The target is a peptidyl-prolyl cis-trans isomerase, an enzyme that interconverts the cis and trans forms of peptide bonds preceding proline. Its binding site combines strand and helix residues, many of them hydrophobic, with loops that offer small side chains and backbone hydrogen-bonding groups.

Target sequence: MFKQSILRQTRLFSTSPTNLGSKVFFKTNKGRIEFELYDDIVPKTAKNFFTLCTRDTGATYINTPFHRIIPGFMIQGGDTDHMKGFGGKSIYGNKFPDENFIKKHTKPGLLSMANAGPNTNGSQFFITTVPCPWLDGKHVVFGEVTKGMDVVKKIEACGSSTGTPKEEIIIEDAGEVKE

The binder is a helical minibinder of 73 residues, with this starting sequence: SEEEREERIQARRLRYSLLLWAGIHIDQGVDPEEFYRRLEEAAAEDITEGQREAIEEIREIFEEKLEEARRRQ

In the starting design, binder helix 1 lies against a hydrophobic surface that includes target I70, F73 and W134, and extends to target A114 to A116, F86 and G87. Helix 3 reaches target T164. All structures and outcomes below are computed, and none comes from a binding measurement. Each trial edits the incumbent, the best design up to that point, and is compared with it.

## Trial 1: position 27

D to Y at position 27, in helix 1, gives a far poorer predicted binder and is discarded. The aspartate hydrogen-bonds to target Q124, and its backbone pairs with that of target F86 and G87. The tyrosine variant cannot be placed reliably on the target. Although it removes a negative charge near target D79, the bulky ring probably disrupts a closely fitted polar site.

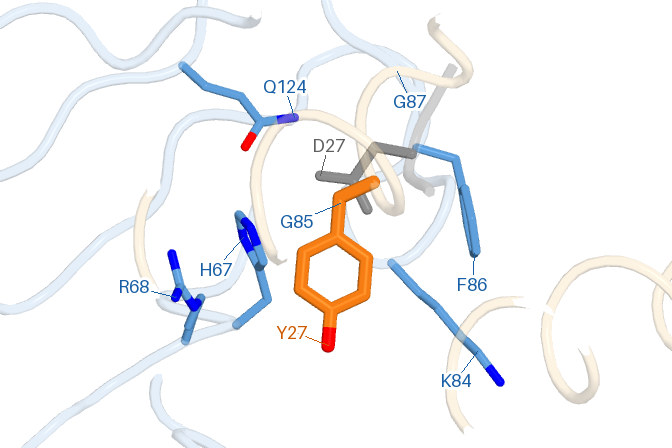
D to Y at binder position 27, with the old side chain in gray, the new one in orange and target residues, including R68, F86, G87 and Q124, in blue. Only one of the repeated predictions is pictured each time, with dashes for its possible hydrogen bonds; the text follows the consensus of the predictions, so the two can differ.

## Trial 2: position 24

With I to L at position 24, in helix 1, predicted binding is about the same, so isoleucine stays. Both residues rest against target N115, A116 and Q124. Leucine gives up target A114, while binder W21 gains contact with target A116. The two equally sized, branched side chains appear to serve similarly here.

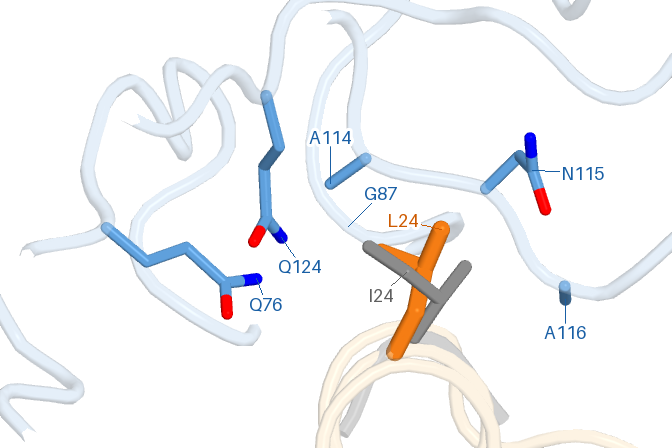
I to L at binder position 24, beside target A114, N115, A116 and Q124.

## Trial 3: position 73

Q to H at position 73, the binder's C-terminus, makes no appreciable difference to predicted binding and is not kept. Neither residue has a persistent contact with the target, which probably accounts for the result. Elsewhere, binder W21 meets target A116 and hydrogen-bonds to its backbone, without evident benefit.

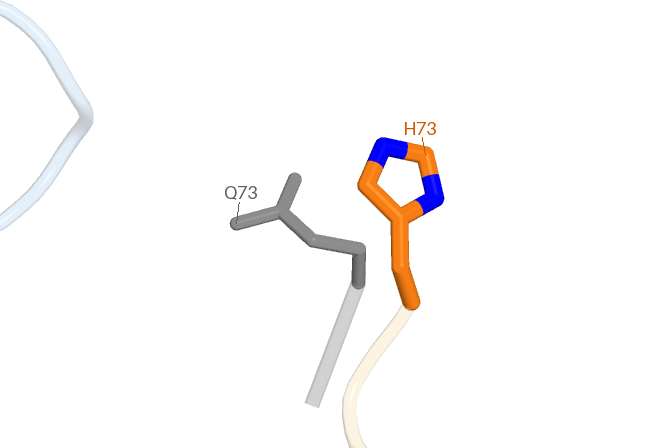
Q to H at binder position 73, with the old binder superimposed on the new pose and no target residue near enough to draw.

## Trial 4: position 15

After R to Y at position 15, in helix 1, the design is a much poorer predicted binder, and arginine is retained. Arginine hydrogen-bonds to the backbone of target S161, whereas the tyrosine variant has no well-defined binding mode. A long, flexible donor may reach this loop in a way that a rigid ring cannot.

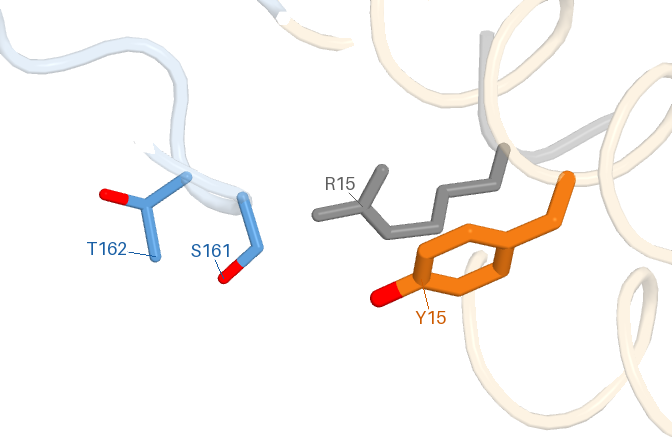
R to Y at binder position 15, near target S161 and T162.

## Trial 5: position 16

Y to L at position 16, in helix 1, yields a better predicted binder, which becomes the incumbent. Tyrosine lies against target I70, F73 and W134, and leucine keeps only F73 and W134. The gain despite the lost contact suggests that a wholly nonpolar side chain suits this aromatic patch better than one bearing a hydroxyl.

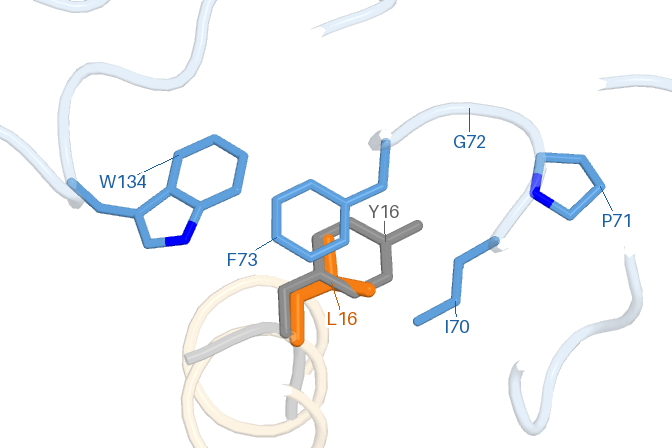
Y to L at binder position 16, with target I70, F73 and W134.

## Trial 6: position 13

The variant with R to V at position 13, in helix 1, is a far poorer predicted binder and is set aside. Arginine rests on target W134, and with valine the placement of the binder becomes uncertain. Arginine can offer an indole ring both a long aliphatic stem and a cation–π interaction. Valine offers neither and is less favorable in a helix, and any of these differences may contribute.

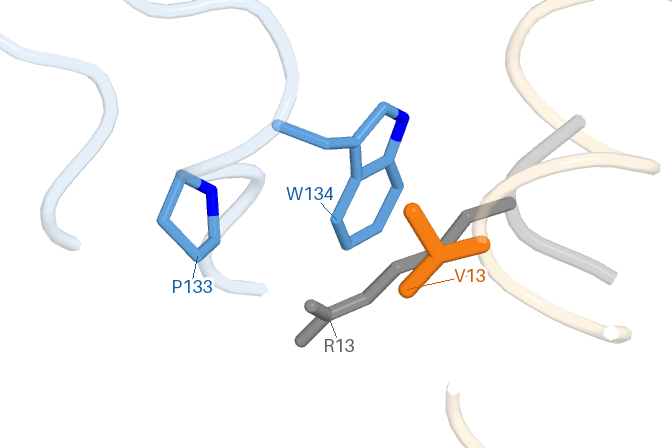
R to V at binder position 13, next to target P133 and W134.

## Trial 7: position 24

I to M at position 24 makes the design a better predicted binder and is carried forward with L16. Methionine touches the same target residues as isoleucine: A114, N115, A116 and Q124. Nearby, binder G29 gains a main-chain hydrogen bond with target G85, and binder D27 is no longer close to the like charge of target D79. The flexible, unbranched side chain may let this end of helix 1 settle more comfortably against the loops.

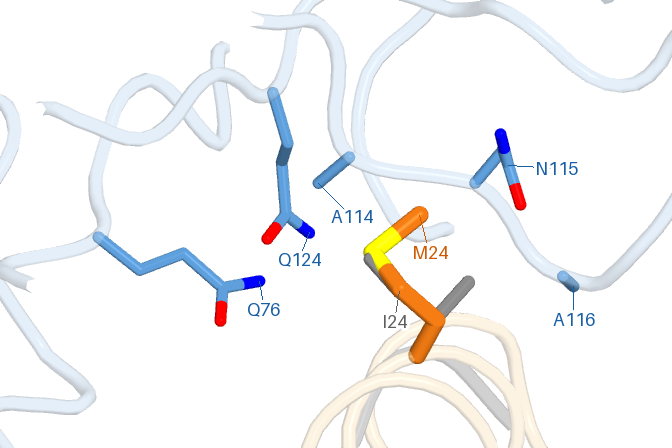
I to M at binder position 24, among target Q76, A114, N115, A116 and Q124.

## Trial 8: position 19

L to Y at position 19, in helix 1, produces a poorer predicted binder, so leucine remains. Tyrosine preserves the contact with target I70 and adds target T162, but binder R15 loses its hydrogen bond to the backbone of target S161. The larger ring plausibly disturbs the fit against this loop, at a cost that the extra packing does not repay.

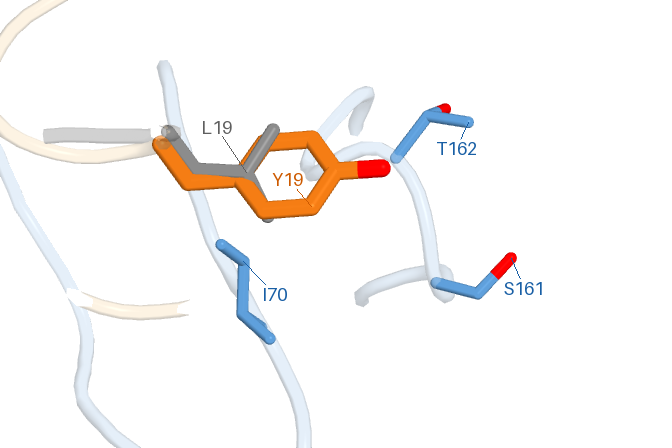
L to Y at binder position 19, with target I70, S161 and T162.

## Trial 9: position 21

With W to L at position 21, in helix 1, the design is a far better predicted binder, and L21 joins L16 and M24 in the incumbent. Both side chains contact target A116, so the visible changes lie elsewhere. Binder L19 and K65 now meet target T162, and binder Q28 hydrogen-bonds to the backbone of target T120. Removing the bulky indole may allow the whole binder to seat more closely.

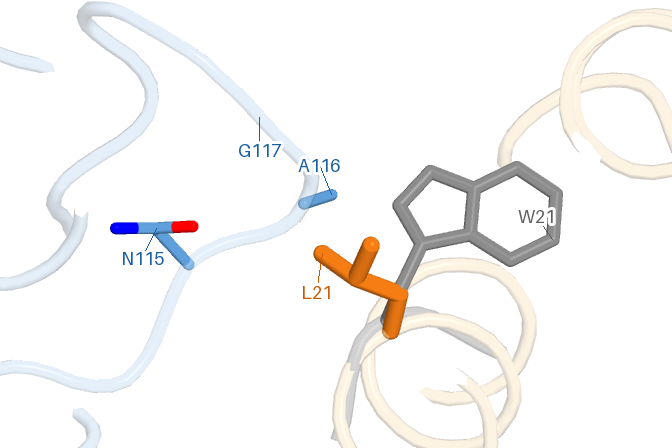
W to L at binder position 21, beside target N115, A116 and G117.

## Trial 10: position 25

H to F at position 25, in helix 1, leaves predicted binding essentially unchanged, and the incumbent stands. Either ring lies against target A116, so the polar atoms of histidine seem unnecessary. The hydrogen bond from binder Q28 to target T120 disappears without a clear penalty, suggesting that it is not the main source of the gain in trial 9.

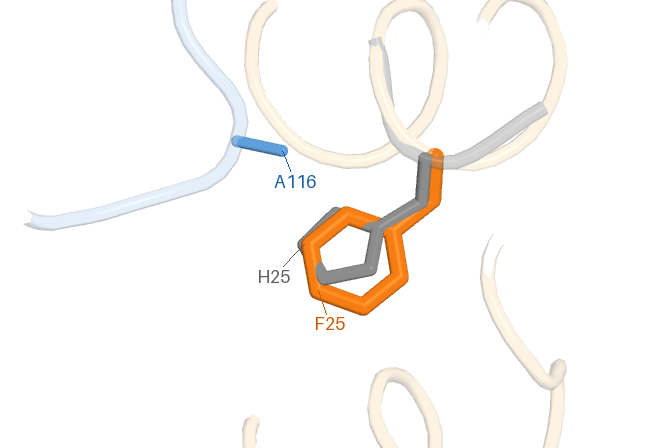
H to F at binder position 25, next to target A116.

## Trial 11: position 16

L to F at position 16 gives a comparable predicted binder and is not adopted. Phenylalanine keeps target F73 and W134 and also reaches target I70 and G72, but the broader contact brings no advantage. Since a ring is tolerated, the drawback of tyrosine may be its hydroxyl rather than its size, although the incumbent has also changed elsewhere since trial 5.

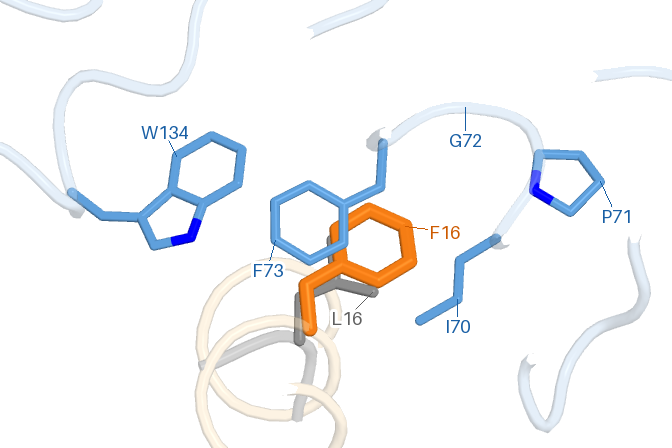
L to F at binder position 16, with target I70, G72, F73 and W134.

## Trial 12: position 20

For L to T at position 20, in helix 1, predicted binding holds roughly level, and leucine is kept. Leucine sits against target F73, F126 and H139, while the smaller, more polar threonine reaches only F73. Losing this packing would ordinarily be unfavorable, and the contacts do not explain the tolerance.

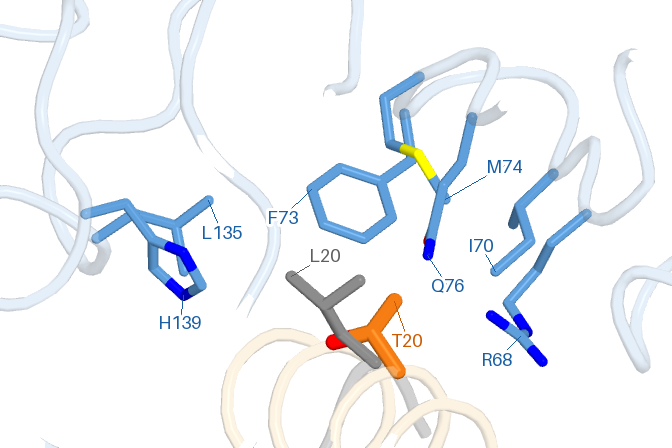
L to T at binder position 20, among target F73, M74, L135 and H139.

## Trial 13: position 20

L to H at position 20 results in neither a better nor a poorer predicted binder, so leucine again stays. Histidine retains target F126 and H139, exchanges target F73 for A114, and hydrogen-bonds to the backbone of target N115. Taken with the threonine result, this suggests a position that accepts varied size and polarity despite its aromatic surroundings.

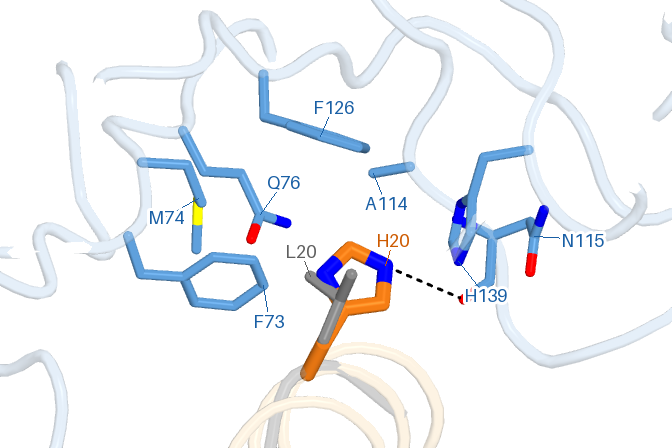
L to H at binder position 20, with target F73, A114, N115, F126 and H139.

## Trial 14: position 24

The design carrying M to Y at position 24 is a poorer predicted binder, and methionine is retained. Tyrosine keeps target N115, A116 and Q124 but loses A114. The hydrogen bonds from binder D27 to target F86 and from binder Q28 to target T120 are lost, and binder L20 shifts from target H139 toward M74 and L135. Leucine also gives up A114 in trial 2, without penalty, so the likelier cause is that the rigid ring displaces neighboring parts of the helix.

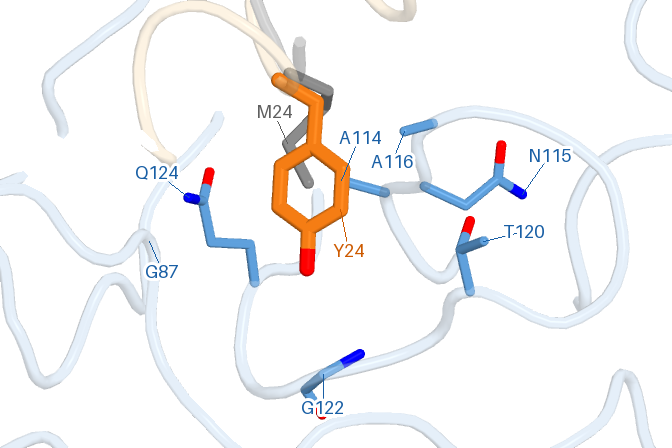
M to Y at binder position 24, near target A114, N115, A116, T120 and Q124.

## Trial 15: position 17

S to N at position 17, in helix 1, has little effect on predicted binding and is not carried forward. Serine hydrogen-bonds to target W134, whereas asparagine only grazes target W134, L135 and K138. The serine hydrogen bond therefore appears dispensable.

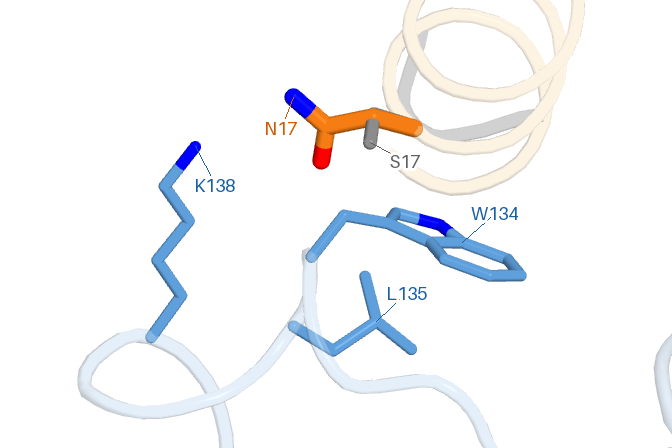
S to N at binder position 17, beside target W134, L135 and K138.

## Final design and favored features

The best design combines Y to L at position 16, W to L at position 21 and I to M at position 24. It is a far better predicted binder than the starting design, and its interface is modelled with confidence.

Final sequence: SEEEREERIQARRLRLSLLLLAGMHIDQGVDPEEFYRRLEEAAAEDITEGQREAIEEIREIFEEKLEEARRRQ

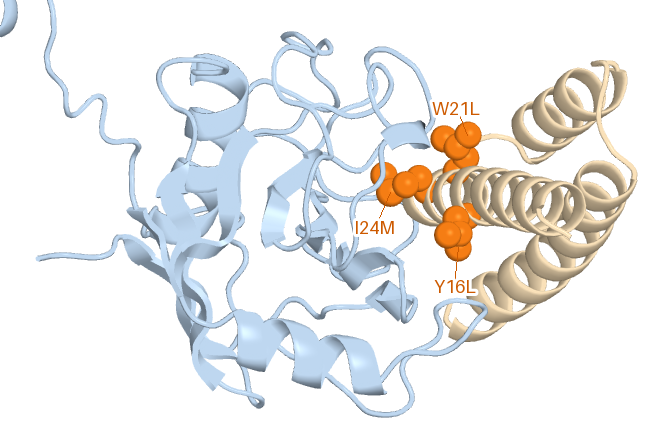
The final complex, with the target in pale blue, the binder in pale orange and the side chains that differ from the start as orange spheres.

The predictions favor a binder whose helix 1 presents moderately sized nonpolar side chains between charged anchors. Those anchors are R13 on target W134, R15 at the backbone of target S161, and D27, which in the final model forms a salt bridge with target R68 and hydrogen bonds with target H67, F86, G87 and Q124. Each is tested against only one replacement, but each replacement is very costly. Binder I61 and K65, both untested, add support from helix 3 at the target loop bearing T162 and T164.

Between the anchors, the preferred binder residues are leucine or phenylalanine at 16 against target F73 and W134, leucine at 19 against target I70, leucine at 21 against target A116, and flexible methionine at 24 against target A114 to A116 and Q124. Binder positions 17, 20 and 25 tolerate the alternatives tried. The choices to avoid, on these predictions, are valine at 13, tryptophan at 21 and tyrosine at 15, 16, 19, 24 or 27.